The target was galactoside O-acetyltransferase from Bacillota, possibly a single domain of it.

Target sequence: MHKIQRLVGKLILTIQYKFEEMAGVYNSSIVNNLAGNAFISGKVKLQYPEHIMIGSNSYVNGGQLIASPNAYIKIGKNCLISYNVHLRTDMHFYKDRKVLIREQGNKEADIIIGDDVWIGYGAQILGGVTLGDGCVIGAGAVVTKDVMPYEVVVGGGQ

Starting binder: MGKVSVKELLKNPELLQEIAEEFTELSDEELYEEVRETVEEADAEELAQLIAQIFARTRGLSPKERMKYWRVMTFFSMVFMELRS

Predicted structure:
Amino acid sequence: MHKIQRLVGKLILTIQYKFEEMAGVYNSSIVNNLAGNAFISGKVKLQYPEHIMIGSNSYVNGGQLIASPNAYIKIGKNCLISYNVHLRTDMHFYKDRKVLIREQGNKEADIIIGDDVWIGYGAQILGGVTLGDGCVIGAGAVVTKDVMPYEVVVGGGQ
Amino acid sequence: MGKVSVKELLKNPELLQEIAEEFTELSDEELYEEVRETVEEADAEELAQLIAQIFARTRGLSPKERMKYWRVMTFFSMVFMELRS
């Protein structure tokens, strides 16, 4: 490996970090950043950011925050939402073929996350779920039901 | 430190506190290797409980100090998922 190639590689990574940081500043500014000091990484995909609220000192490191026209994502204070985490307020009704899509309907429901919540790497939170204060969502968990305050949820369907 | 398991850490809160604190000072490469060894035989419940204990400890810390422990927790979560993928 040539010295010049190594130096160029380092420069590329530095530039990529700067772009990601700037995208994070943008992401953090287009949601309802209630205290102005929460941070949403540039790696996070946002939809309907006007329906996303995030409280003081909360961080979203990666994944997707997908709100919808009739539902909100509300995140309390002092939360850490890890990487590859999916929060989605709309139920994507599986197209049981084109004919049946309208018959299945389209469901939207809020996601409400309390204060001091940890959401682990790769977790998914479905619409209509409330995560109680202080709860811990384990890595890879798929959360389909409300989680009580200070409850620890392990992967595999809670 | 490379042979301490999640089970051992869950049984010994003082050791867990010491190890978590030490891990905050490691480089990303060092942290990855230590975490990889630590979680190698853990199951999802054990890891979730470990994370919960570390997370509880961050309450009351300054935002800057909390980020150090949250970084450690993130590595535990990420590496665990990587080893099971």

No experiment stands behind these structures or binding outcomes; all are predictions.

## Round 1

R66→N/M73→V/M81→Y changed the binder's fifth helix. R66 had hydrogen-bonded to target N78, M73 lay against W118, and M81 covered Y121, A139 and G140. The modelled interface deteriorated sharply, and the starting binder remained the working design. The variant could not be placed reliably, so no single edit could be blamed.

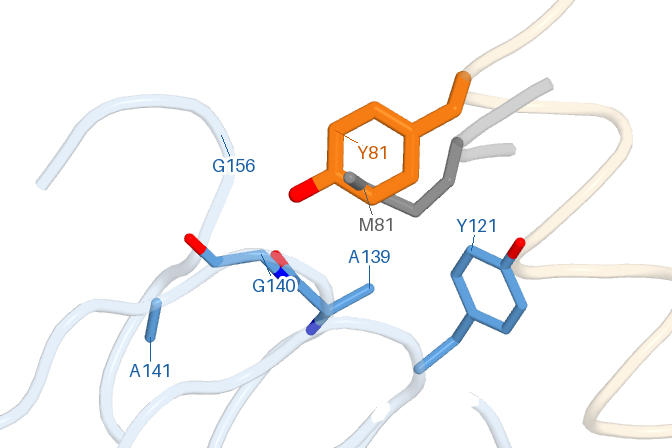
M81→Y beside Y121, A139 and G140, with the old side chain gray, the new one orange and target residues blue. Each close-up shows one of several predicted models, with close polar atoms joined by dashes; the description keeps to bonds found in a majority of the models.

## Round 2

In M73→V/T74→Q/M78→S, the outgoing binder residues had rested on target W118, Y83 and Y121, respectively. The set was predicted to destabilize the complex and was dropped. All those contacts survived, and Q74 added L80 and a hydrogen bond to N61. Smaller side chains at 73 and 78 may have covered the aromatic rings less well.

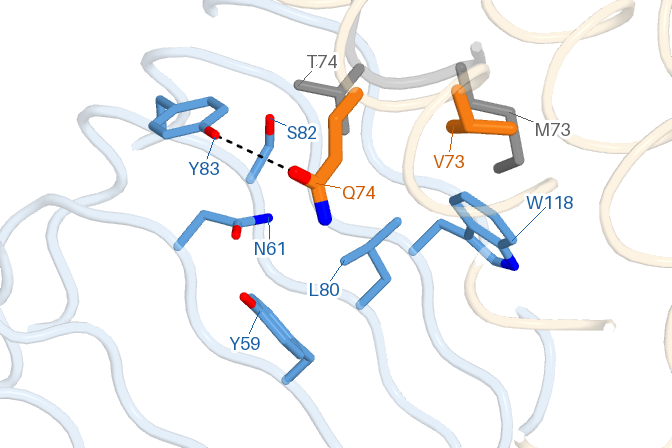
T74→Q and M73→V near target N61, L80, Y83 and W118.

## Round 3

P63→F/T74→E replaced a proline that only grazed target N57 and the threonine lying against Y83. The modelled interface improved, and this became the working design. F63 settled against N57 and Y59, while E74 hydrogen-bonded to N61 and S82 and touched L80 and Y83. Binder S77 lost its side-on contact with Y121 but kept a hydrogen bond to that residue's backbone. Both edits plausibly helped, the ring by burying surface and the carboxylate by reaching polar partners beyond threonine's range.

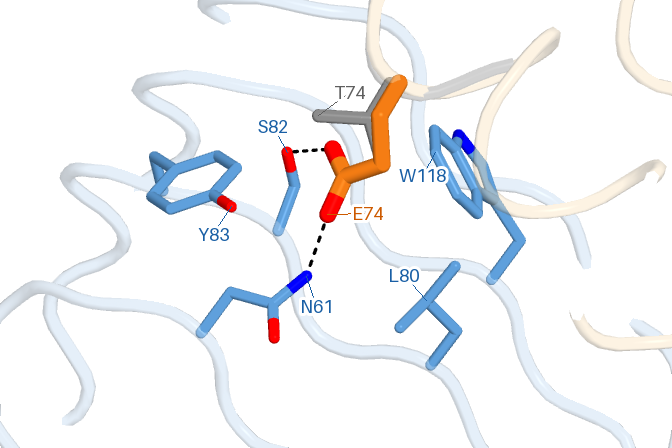
T74→E among target N61, L80, S82, Y83 and W118.

## Round 4

F55→L/F80→Y altered a fourth-helix ring that lay across target D116, V117 and W118, and another with no lasting target contact. Predicted stability was essentially unchanged, and neither edit was kept. L55 held only W118, and Y80 brushed A139. Hydrophobic contact with W118 may have been enough at 55, unless the edits offset each other.

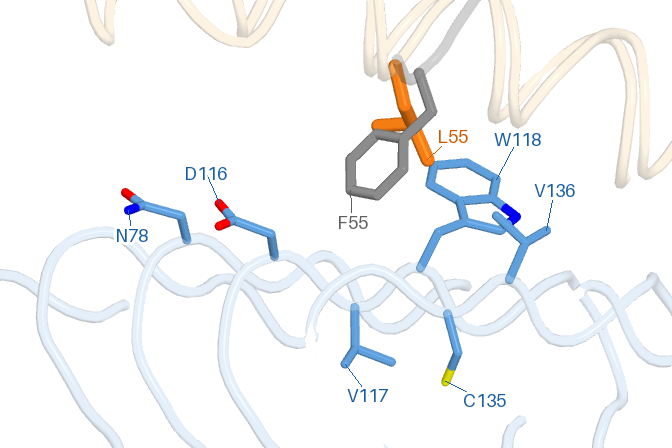
F55→L beside target D116, V117 and W118.

## Round 5

F63→L/M81→S replaced the binder's ring on target N57 and Y59 and its methionine on Y121, A139 and G140. The modelled interface deteriorated, so the working design stood. L63 only skimmed its partners and S81 just reached A139. Binder W70 picked up Y59, but this apparently could not repay the surface lost at both ends of the helix.

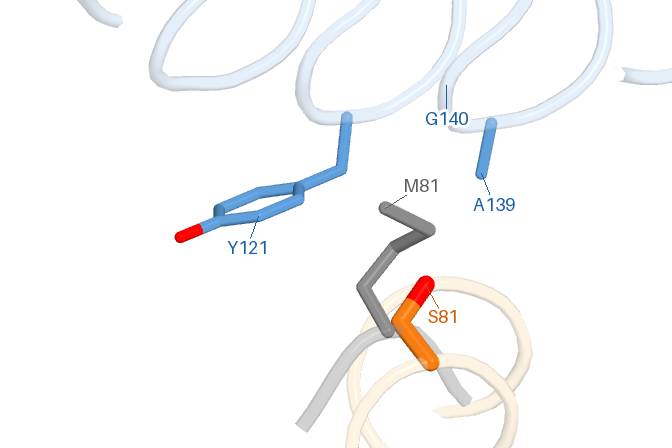
M81→S near target Y121, A139 and G140.

## Round 6

A44→E/E45→D/R84→E made the binder more acidic. A44 had grazed target V154, E45 had leaned on it, and R84 had no steady partner. These edits were predicted to destabilize the complex and were discarded. E44 brushed V154 and G155, D45 nearly lost V154, E84 remained unengaged, and binder M81 lost G140. The shorter aspartate probably offered valine less nonpolar surface, though the added charge may also have mattered.

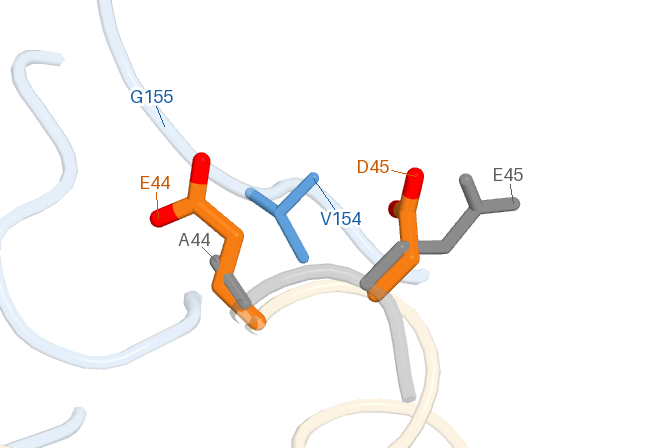
A44→E and E45→D beside target V154 and G155.

## Round 7

A44→I/A52→L/E74→Q enlarged two binder alanines, one just reaching target V154 and one seated on V136, and neutralized the glutamate bonded to N61 and S82. A large deterioration of the modelled interface ruled the set out. No dependable binding arrangement emerged. Crowding at V136 and weaker hydrogen bonding at 74 were both possible causes.

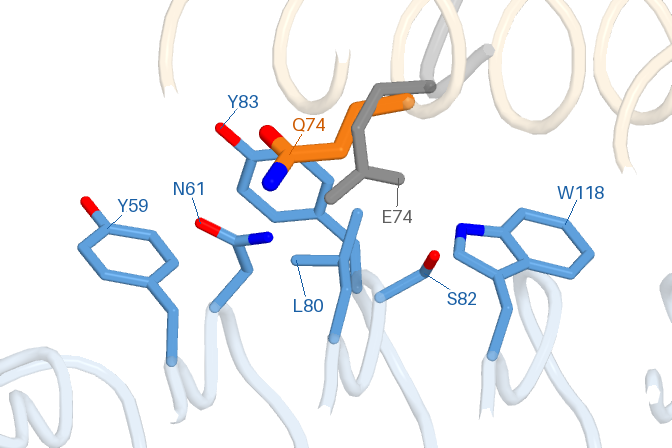
E74→Q near target N61, L80, S82 and Y83.

## Round 8

R59→Y/S77→M removed two binder hydrogen bonds to the target backbone. R59, in a loop, had bonded to G134 and touched Y150, while S77 had bonded to Y121 and touched W118. The pair was predicted to destabilize the complex severely and was rejected. The binder's position became uncertain. Methionine lacks serine's hydroxyl and may have been too long for a site so near the backbone.

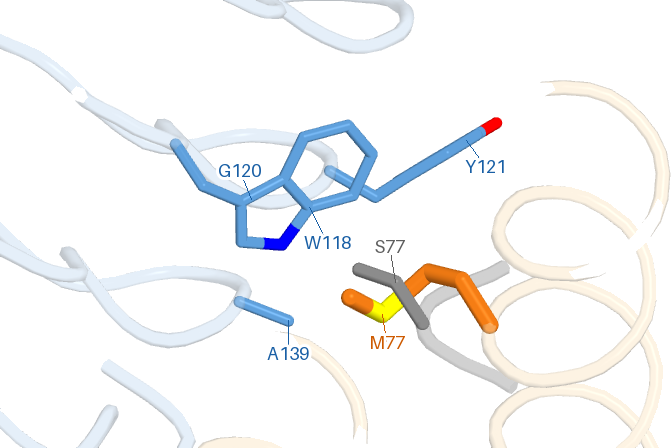
S77→M among target W118, G120, Y121 and A139.

## Round 9

E74→F/M78→V replaced the binder's hydrogen-bonding partner for target N61 and S82, along with the methionine on Y121. The modelled interface deteriorated badly, leaving the working design in place. No trustworthy arrangement was found. Phenylalanine could not have supplied those bonds, and valine is both shorter than methionine and less suited to a helix.

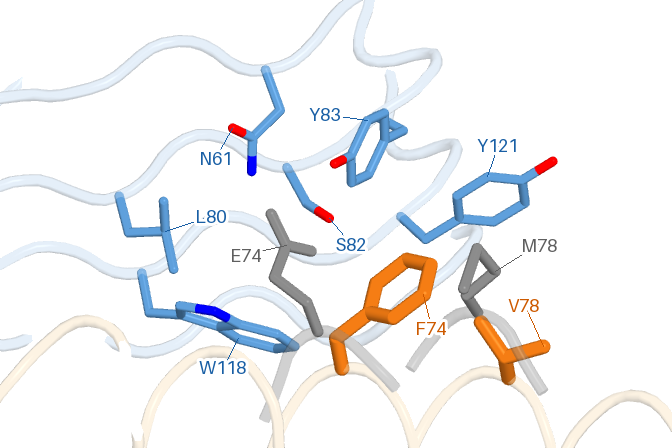
E74→F and M78→V near target N61, S82, Y83 and Y121.

## Round 10

N12→D/F55→L/E74→Q combined a loop position without steady target contact, the ring on target D116, V117 and W118, and the glutamate bonded to N61 and S82. Destabilization was predicted, and the edits were set aside. L55 again retained only W118, while Q74 kept N61 and L80 but lost S82 and Y83. The binder's A52 also lost V136, and its R59 lost the G134 bond. Since F55→L had been tolerated in round 4, suspicion fell on the glutamine, although it was not tested alone.

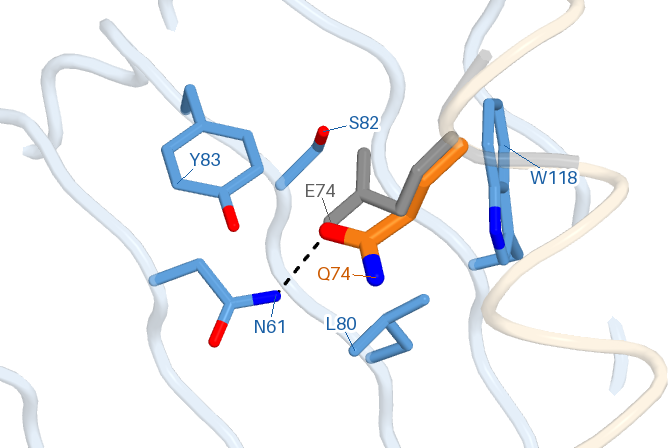
E74→Q beside target N61, L80, S82 and Y83.

## Round 11

R66→H/M67→G changed neighbouring binder residues. In the working design, R66 formed a salt bridge with target D116 and M67 lay against Y59. The modelled interface deteriorated steeply, and neither edit was retained. Both new residues lacked stable target contacts. Histidine probably had too little reach and charge for D116, and glycine may have loosened the helix.

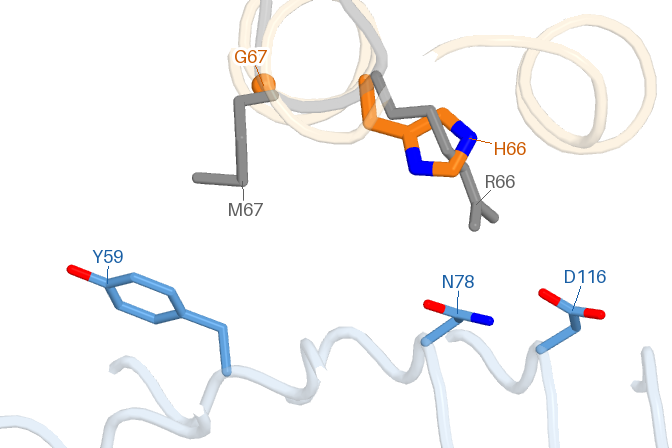
R66→H and M67→G near target Y59, N78 and D116.

## Round 12

F63→H/E74→M/S77→I altered the binder's contact with target N57 and Y59, its bonds to N61 and S82, and its bond to the Y121 backbone. The trio was predicted to be strongly destabilizing and went no further. The model could not settle on a placement. Replacing the polar groups at 74 and 77 with nonpolar ones may have removed the bonds that aligned the helix.

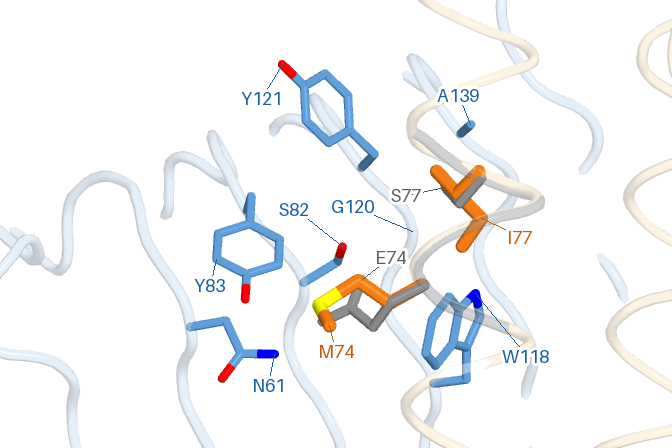
E74→M and S77→I, laid onto the working design's pose, near target N61, S82, W118 and Y121.

## Round 13

R66→Q/M81→W exchanged the arginine paired with target D116 and the methionine covering Y121, A139 and G140. The modelled interface deteriorated greatly, so the working design was kept. Q66 merely brushed N78, and W81 held Y121 and A139 but not G140. The lost salt bridge was a likely cost, and the rigid indole may have fitted less closely than flexible methionine.

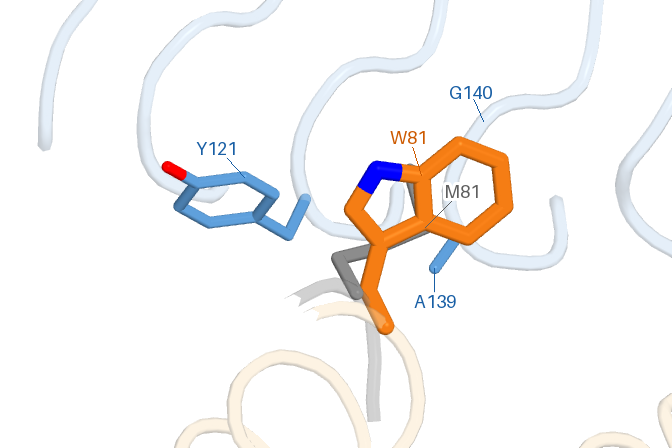
M81→W against target Y121, A139 and G140.

## Round 14

S77→Y/M81→R put larger side chains in place of the serine between target W118 and the Y121 backbone and the methionine on Y121, A139 and G140. A severe predicted destabilization excluded the pair. The complex had no reliable geometry. Tyrosine may have overfilled the serine's site, while arginine would have brought charge onto a largely nonpolar patch.

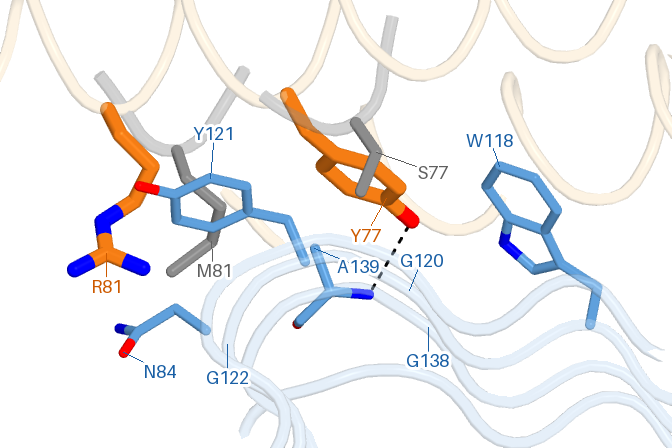
S77→Y and M81→R near target W118, G120, Y121 and A139.

## Round 15

T38→I/L47→E/M67→K changed two binder residues without lasting target contacts, in the third and fourth helices, and the methionine on target Y59. The set was predicted to stabilize the complex and became the working design. E47 lay against A139 and hydrogen-bonded to its backbone, and binder A48 gained contact with V154. I38 remained unengaged, and K67 only skimmed Y59. The new backbone bond was the most visible explanation, though no variant isolated it.

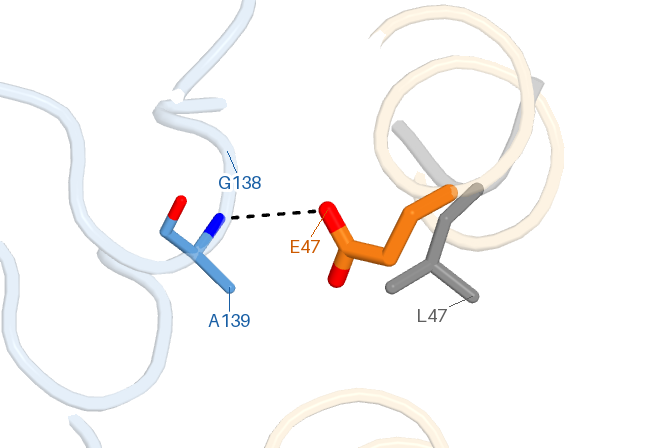
L47→E beside target G138 and A139.

## What the predictions favored

The best design carried T38→I/L47→E/P63→F/M67→K/T74→E. Its modelled interface was confidently placed and much improved over the start.

Final binder: MGKVSVKELLKNPELLQEIAEEFTELSDEELYEEVREIVEEADAEEEAQLIAQIFARTRGLSFKERKKYWRVMEFFSMVFMELRS

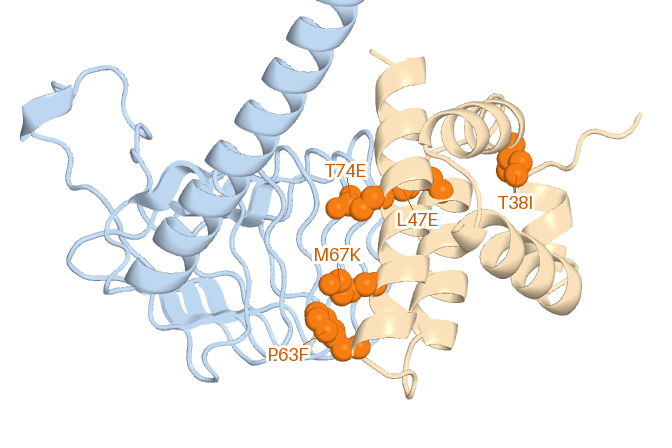
The final complex, with the target pale blue, the binder pale orange and side chains that differ from the start as orange spheres.

The predictions favored nonpolar cover for the target's loops, mainly from the binder's fourth and fifth helices. Binder I51, F55 and M73 gathered around target W118, W70 covered N78 and L80, and F63 met N57 and Y59. Flexible methionines at 78 and 81 suited Y121, with M81 extending over A139 and G140. Binder A52 sat on V136, while E45 and A48 met V154.

Polar contacts appeared to need a particular reach. The favored binder residues were glutamate at 74 for target N61 and S82, glutamate at 47 for the A139 backbone, a small serine at 77 for the Y121 backbone, and arginines at 59 for the G134 backbone and at 66 for N78 or D116.

Because edits always came in groups, the cautions remained inferences. The predictions argued against enlarging binder positions 52 or 77, shortening 45, 73 or 78, and giving up F63, R66, E74 or M81. Leucine at 55 and lysine at 67 appeared tolerable.